A lone tryptophan sits in a loop at one side of a binding site built mostly from strands. The site belongs to an Hsp20/alpha crystallin family protein from Lentisphaerota, and the binder is an antibody Fv with heavy (HC) and light (LC) chains, each numbered sequentially. Every structure and outcome here is calculated, not measured.

Target: MNEEVKKNEQYMEVLPAADIIDDEKNAVISLEVPGANAQTVTVEVKDQILSMEARSSLTWHGMPLLYKRSFQLSDAVDVENISAKTQDGVLTVTLPKSERAKVHRIQVQ

Starting design: VH: EVQLVESGGGLVQPGGSLRLSCAASGFLFSSLYMHWVRQAPGKGLEWVAYIEAGFGSKSYADSVKGRFTISADTSKNTAYLQMNSLRAEDTAVYYCARESFRIPYSLAYWGQGTLVTVSS VL: DIQMTQSPSSLSASVGDRVTITCRASQSIGIVLAWYQQKPGKAPKLLIYSDSKLQSGVPSRFSGSRSGTDFTLTISSLQPEDFATYYCQQYFMFLPSPTFGQGTKVEIK

Each step mutates the baseline, meaning the best design so far.

## Step 1: LC F94P

LC F94, in CDR-L3, rests against target M12, V14 and W60. Replacing it with proline leaves predicted binding about the same. Proline makes no stable contact, but LC M93 reaches target M12, LC I29 reaches target H61, and HC R102 hydrogen-bonds to the target I20 backbone, which may compensate. The baseline stays.

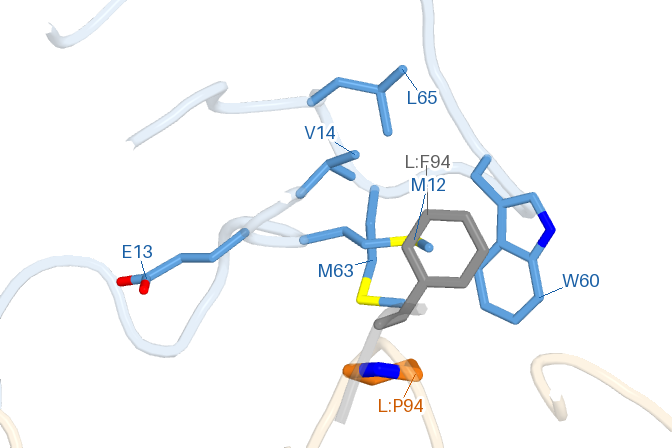
LC F94P near target M12, V14 and W60, with the old side chain gray, the new one orange and target residues blue. Here and below, any dashes link polar atoms that lie close in one sampled model; the text goes by what most predictions agree on, which may be fewer bonds.

## Step 2: HC E52W, S57E and F101K

In CDR-H2, E52 hydrogen-bonds to target S70, while S57 has no lasting partner. F101, in CDR-H3, lies against target A18, I20, I29 and F71, and its backbone bonds to R69. The triple mutant underperforms badly in silico and is dropped. No reliable pose emerges. Placing lysine's charge in a hydrophobic patch is a plausible cause, though the mutations cannot be separated.

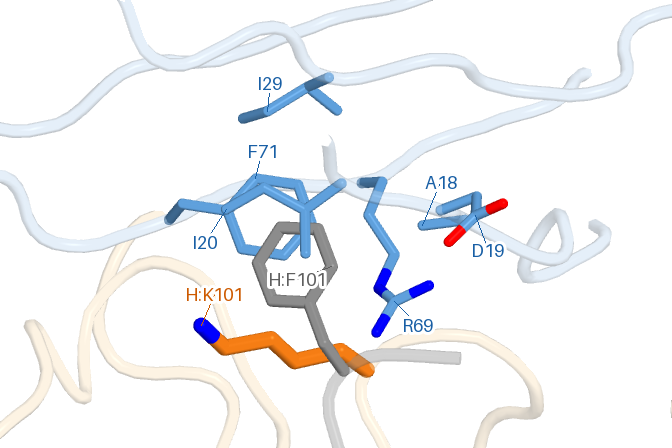
HC F101K, overlaid on the baseline pose, near target A18, I20, I29 and F71.

## Step 3: HC F55V

The ring of F55, in CDR-H2, spreads across target S51, E53, K68, R69 and S70. Valine is predicted to impair binding severely and is not kept. The model cannot place this variant with confidence, probably because a small side chain cannot cover that stretch of strand surface.

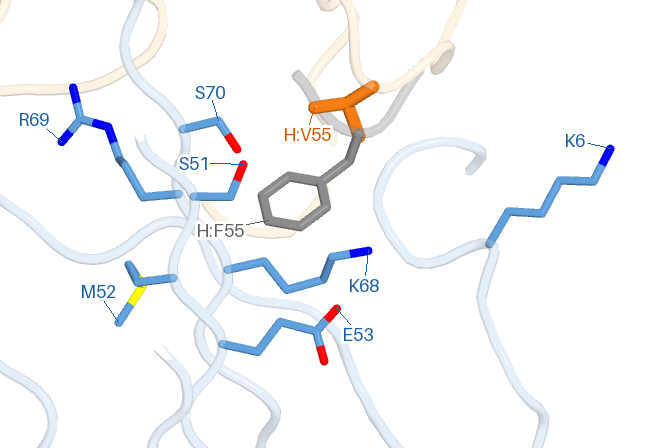
HC F55V near target S51, E53, K68, R69 and S70.

## Step 4: LC L95F

LC L95, in CDR-L3, has no consistent target contact. With phenylalanine, the design performs on par with the baseline in silico. The ring finds no partner either, which likely explains the indifference, and leucine stays.

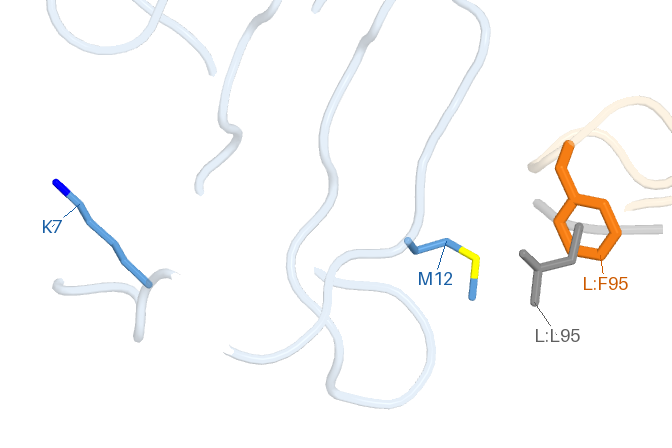
LC L95F with target K7 and M12.

## Step 5: HC L28R, E52D and F55K

L28, in CDR-H1, shares a backbone hydrogen bond with target S74. E52 bonds to target S70, and F55 covers the adjoining strands. Together, the mutations are predicted to diminish binding sharply, so they are discarded. The pose is too uncertain to read. Losing the F55 ring may be enough, given step 3, but the others could contribute.

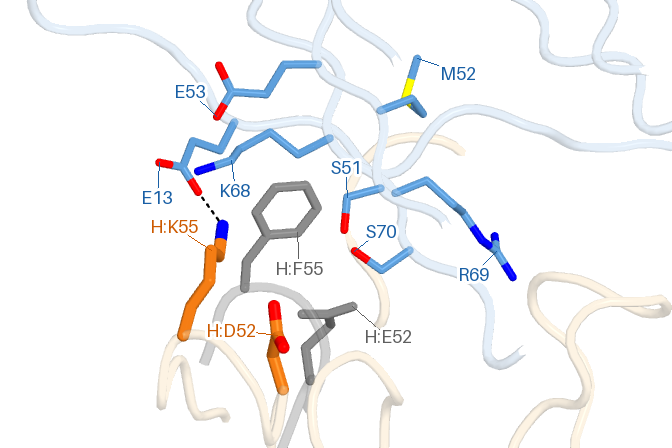
HC F55K and E52D near target E53, K68 and S70.

## Step 6: HC L32S

L32, in CDR-H1, nestles among target I49, S70, F71 and Q72. The serine variant heavily underperforms in silico, and leucine is retained. No trustworthy complex is modelled, suggesting that a small polar residue cannot replace this hydrophobic anchor.

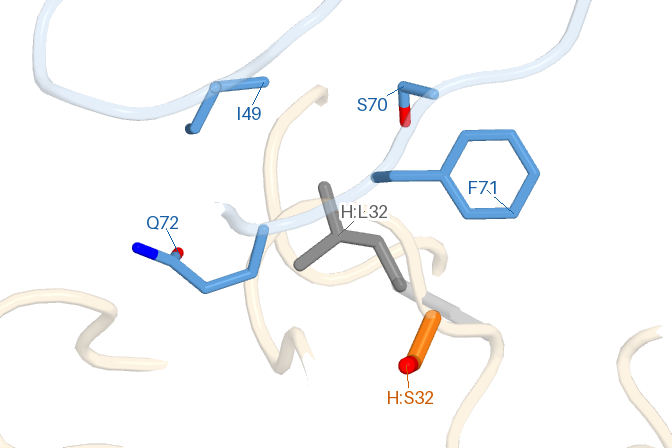
HC L32S, overlaid on the baseline pose, with target I49, S70, F71 and Q72.

## Step 7: HC L28K

L28 engages the target through its backbone bond to S74. Lysine is predicted to boost binding and enters the baseline. It forms a salt bridge with target D22, the likely source of the gain. Elsewhere, LC F92 meets target W60, and HC F29 loses touch with target L95.

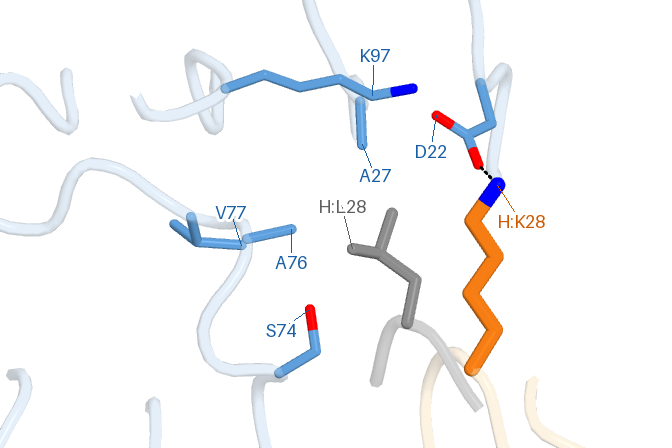
HC L28K near target D22, S74 and K97.

## Step 8: HC F29Y

F29, in CDR-H1, sits on target I20, A27 and L73. The tyrosine variant outperforms the baseline in silico and replaces it. The ring keeps those contacts and adds target D22, while HC R102 gains a backbone hydrogen bond with target A18. Tyrosine plausibly suits a hydrophobic patch with an acidic rim.

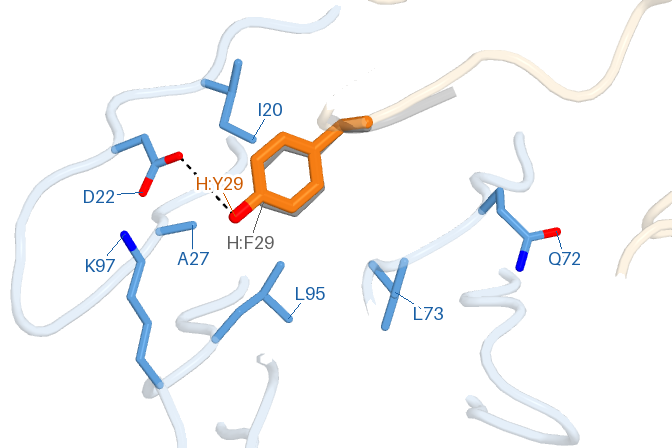
HC F29Y among target I20, D22, A27 and L73.

## Step 9: HC K28Q, Y29N and L32I

K28 pairs with target D22, though it also lies near the like-charged target K97. Y29 touches target I20, D22, A27 and L73, and L32 touches I49, S70, F71 and Q72. This combination is predicted to impair binding and is set aside.

Q28 loses the salt bridge. N29 keeps only target I20 while adding a bond to the S74 backbone, and I32 keeps only target S70 and Q72. HC R102 and Y105 also lose hydrogen bonds. New contacts from HC F101 and P104 apparently cannot offset the combined losses.

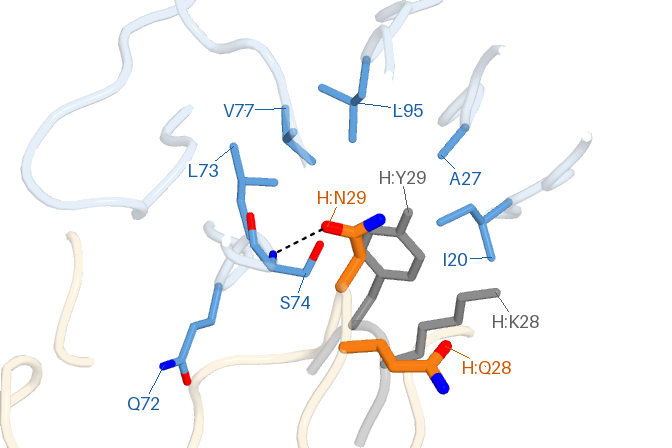
HC Y29N and K28Q near target I20, A27, L73 and S74.

## Step 10: HC G54V

G54, in CDR-H2, only grazes target I49 and S70. With valine the design underperforms in silico, so glycine remains. Valine packs against both residues, but HC F55 loses target S70. The added bulk may displace a useful neighbor's contact.

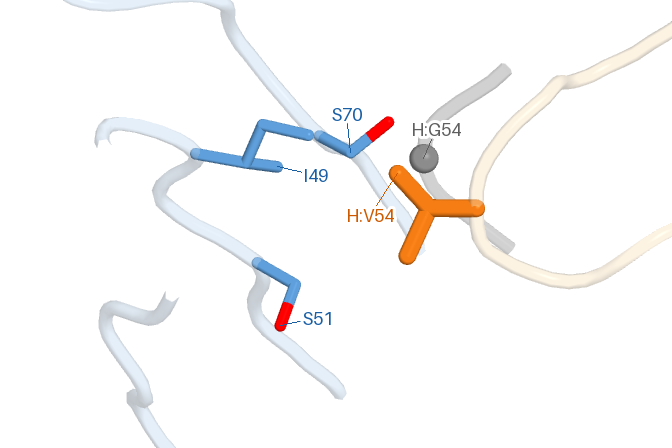
HC G54V beside target I49, S51 and S70.

## Step 11: HC Y33W

Y33, in CDR-H1, leans on target L15. Tryptophan makes no clear difference to predicted binding and is not adopted. It touches the same leucine, and although HC F101 picks up target A18, the larger ring seems to offer little.

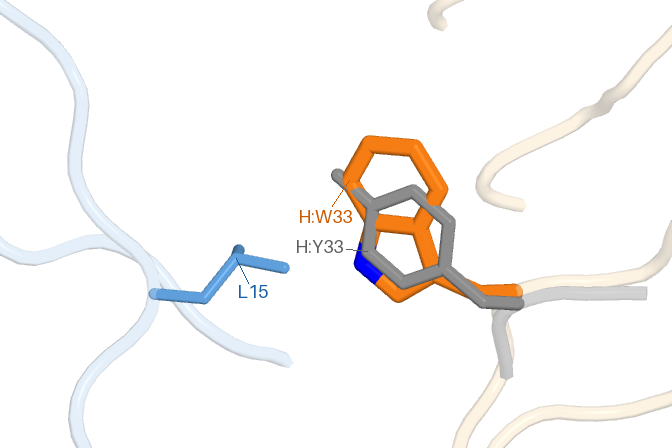
HC Y33W beside target L15.

## Step 12: HC S30L, Y33E and F101L

S30, in CDR-H1, makes a backbone hydrogen bond with target Q72, and Y33 contacts target L15. F101 rests on target I20, I29 and F71, with its backbone bonded to R69. The trio is predicted to improve binding and becomes the baseline.

L30 preserves the backbone bond. E33 still touches target L15 and adds a salt bridge to R69. L101 gives up target I20 and I29, keeps F71 and R69, and both packs against and backbone-bonds to A18. HC S31 gains target R69 and F71, and HC L32 gains a backbone bond with target S70. The charge pair and extra backbone bonds offer a likely explanation, but no single mutation can take the credit.

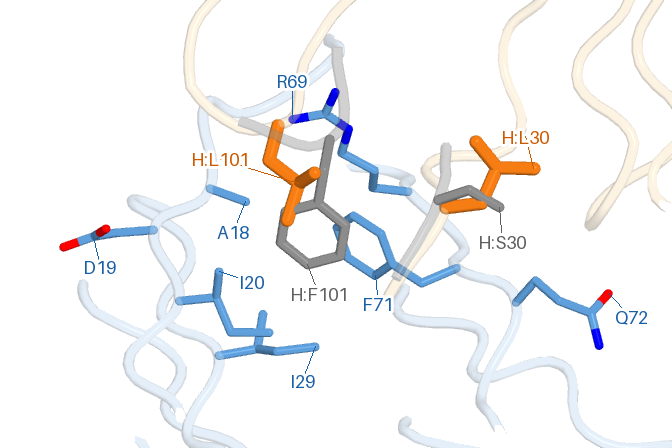
HC F101L and S30L near target A18, R69, F71 and Q72.

## Step 13: HC L30Q, F55E and S100Q

L30 bonds through its backbone to target Q72, as does S100, in CDR-H3, to target R69. F55 still spans its strand surface. The mutant underperforms by a wide margin in silico and is rejected.

Q30 keeps its bond, but Q100 only brushes target R69. E55 covers less surface and brings negative charge close to target E53. That repulsion and the missing ring probably outweigh several new hydrogen bonds, although neither effect is isolated.

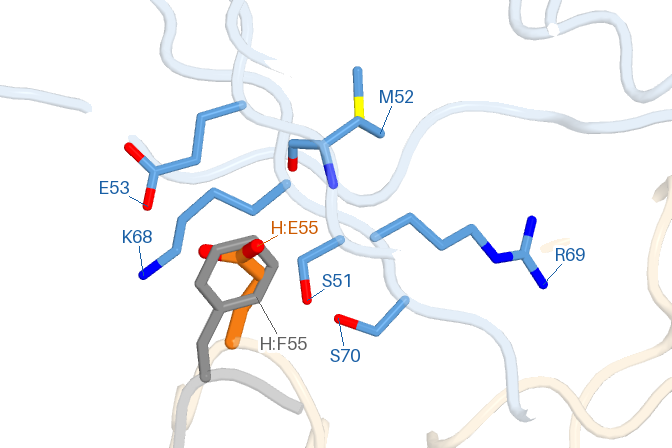
HC F55E near target E53, K68 and S70.

## Step 14: HC G54V

On the present baseline, G54 still just skims target I49 and S70. Valine this time leaves predicted binding essentially unchanged, and glycine stays. V54 contacts target S70 and HC F55 again loses it, while HC L101 trades its bond to target A18 for contact with D19. The contacts do not explain why the result differs from step 10.

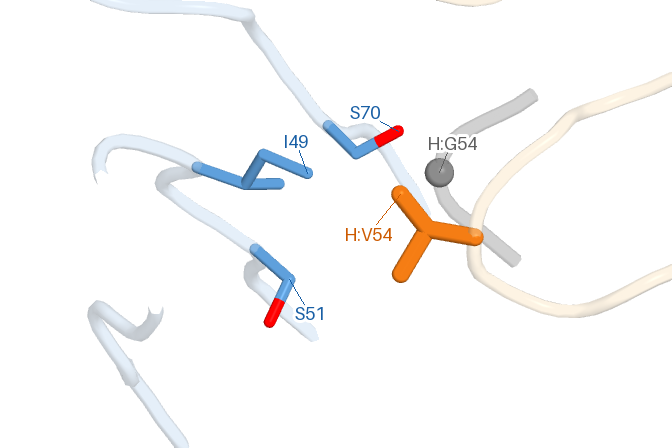
HC G54V with target I49, S51 and S70.

## Step 15: HC S100L

S100 uses its backbone to hydrogen-bond with target R69. The leucine variant roughly matches the baseline in silico and is not carried forward. Leucine hardly reaches R69, and HC S31 loses its own bond to that arginine, so these bonds may be dispensable.

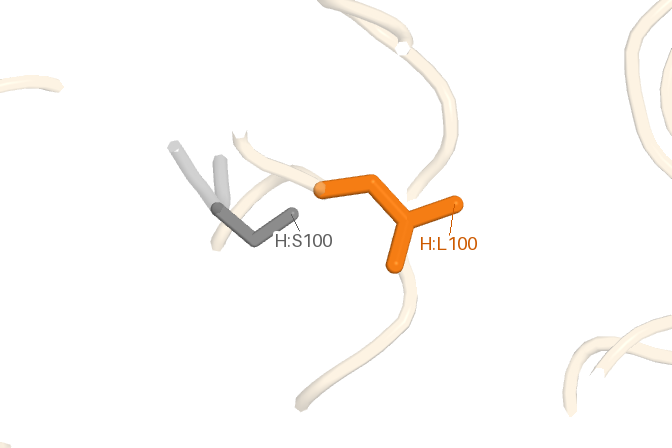
HC S100L, with no target residue close enough to draw.

## Step 16: LC F94Y

LC F94 still touches target M12, V14 and W60. Predicted binding holds steady with tyrosine, leaving the baseline in place. The new ring keeps all three contacts and adds target L65. Since proline is also neutral, this position seems tolerant.

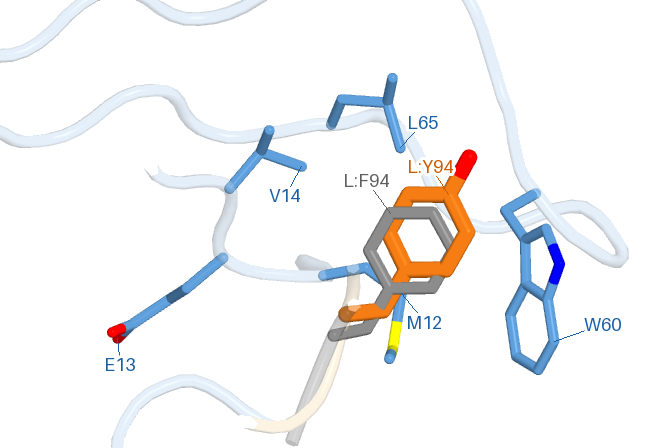
LC F94Y among target M12, V14, W60 and L65.

## Step 17: HC S31T

S31, in CDR-H1, hydrogen-bonds to target R69 and touches F71. Threonine has little effect on predicted binding and is not retained. It keeps F71 but not the R69 bond, again suggesting that this bond matters little. HC Y29, L32 and F55 each lose a contact, while Y29 gains a hydrogen bond to target D22.

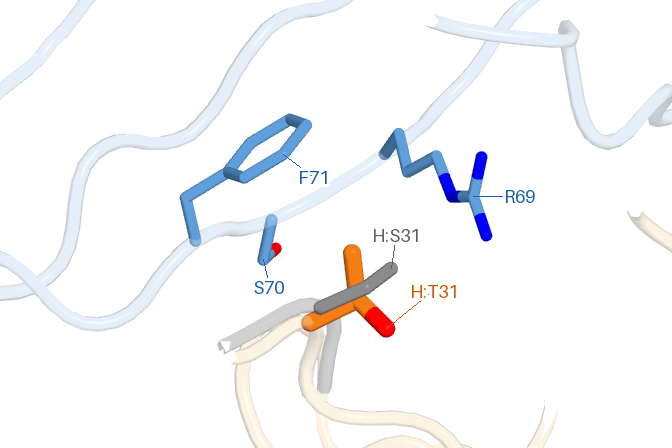
HC S31T near target R69, S70 and F71.

## What the target wants

The best design comes from step 12 and carries HC L28K, F29Y, S30L, Y33E and F101L. It far outperforms the starting design in silico, with a confidently modelled interface.

Final design: VH: EVQLVESGGGLVQPGGSLRLSCAASGFKYLSLEMHWVRQAPGKGLEWVAYIEAGFGSKSYADSVKGRFTISADTSKNTAYLQMNSLRAEDTAVYYCARESLRIPYSLAYWGQGTLVTVSS VL: DIQMTQSPSSLSASVGDRVTITCRASQSIGIVLAWYQQKPGKAPKLLIYSDSKLQSGVPSRFSGSRSGTDFTLTISSLQPEDFATYYCQQYFMFLPSPTFGQGTKVEIK

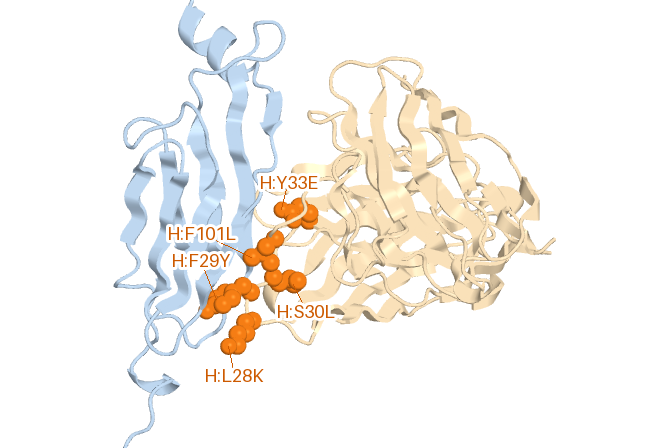
The final complex, with the target pale blue, the binder pale orange and mutated side chains as orange spheres.

The predictions favor an interface carried by the HC. They call for leucine at HC 32, against target I49 and F71, and phenylalanine at HC 55, across the strands near target S70. Lysine at HC 28 pairs with target D22, and tyrosine at HC 29 covers target I20, A27 and L73. Glutamate at HC 33, facing target R69, and leucine at HC 101, against target A18 and F71, are supported only as a package with HC L30.

The predictions argue against serine at HC 32, valine at HC 55 and, with less certainty, charge at HC 55 or 101. Valine at HC 54 brings no benefit. LC 94 and 95 tolerate the mutations tried, so the target's conspicuous W60 appears to matter less than its strands.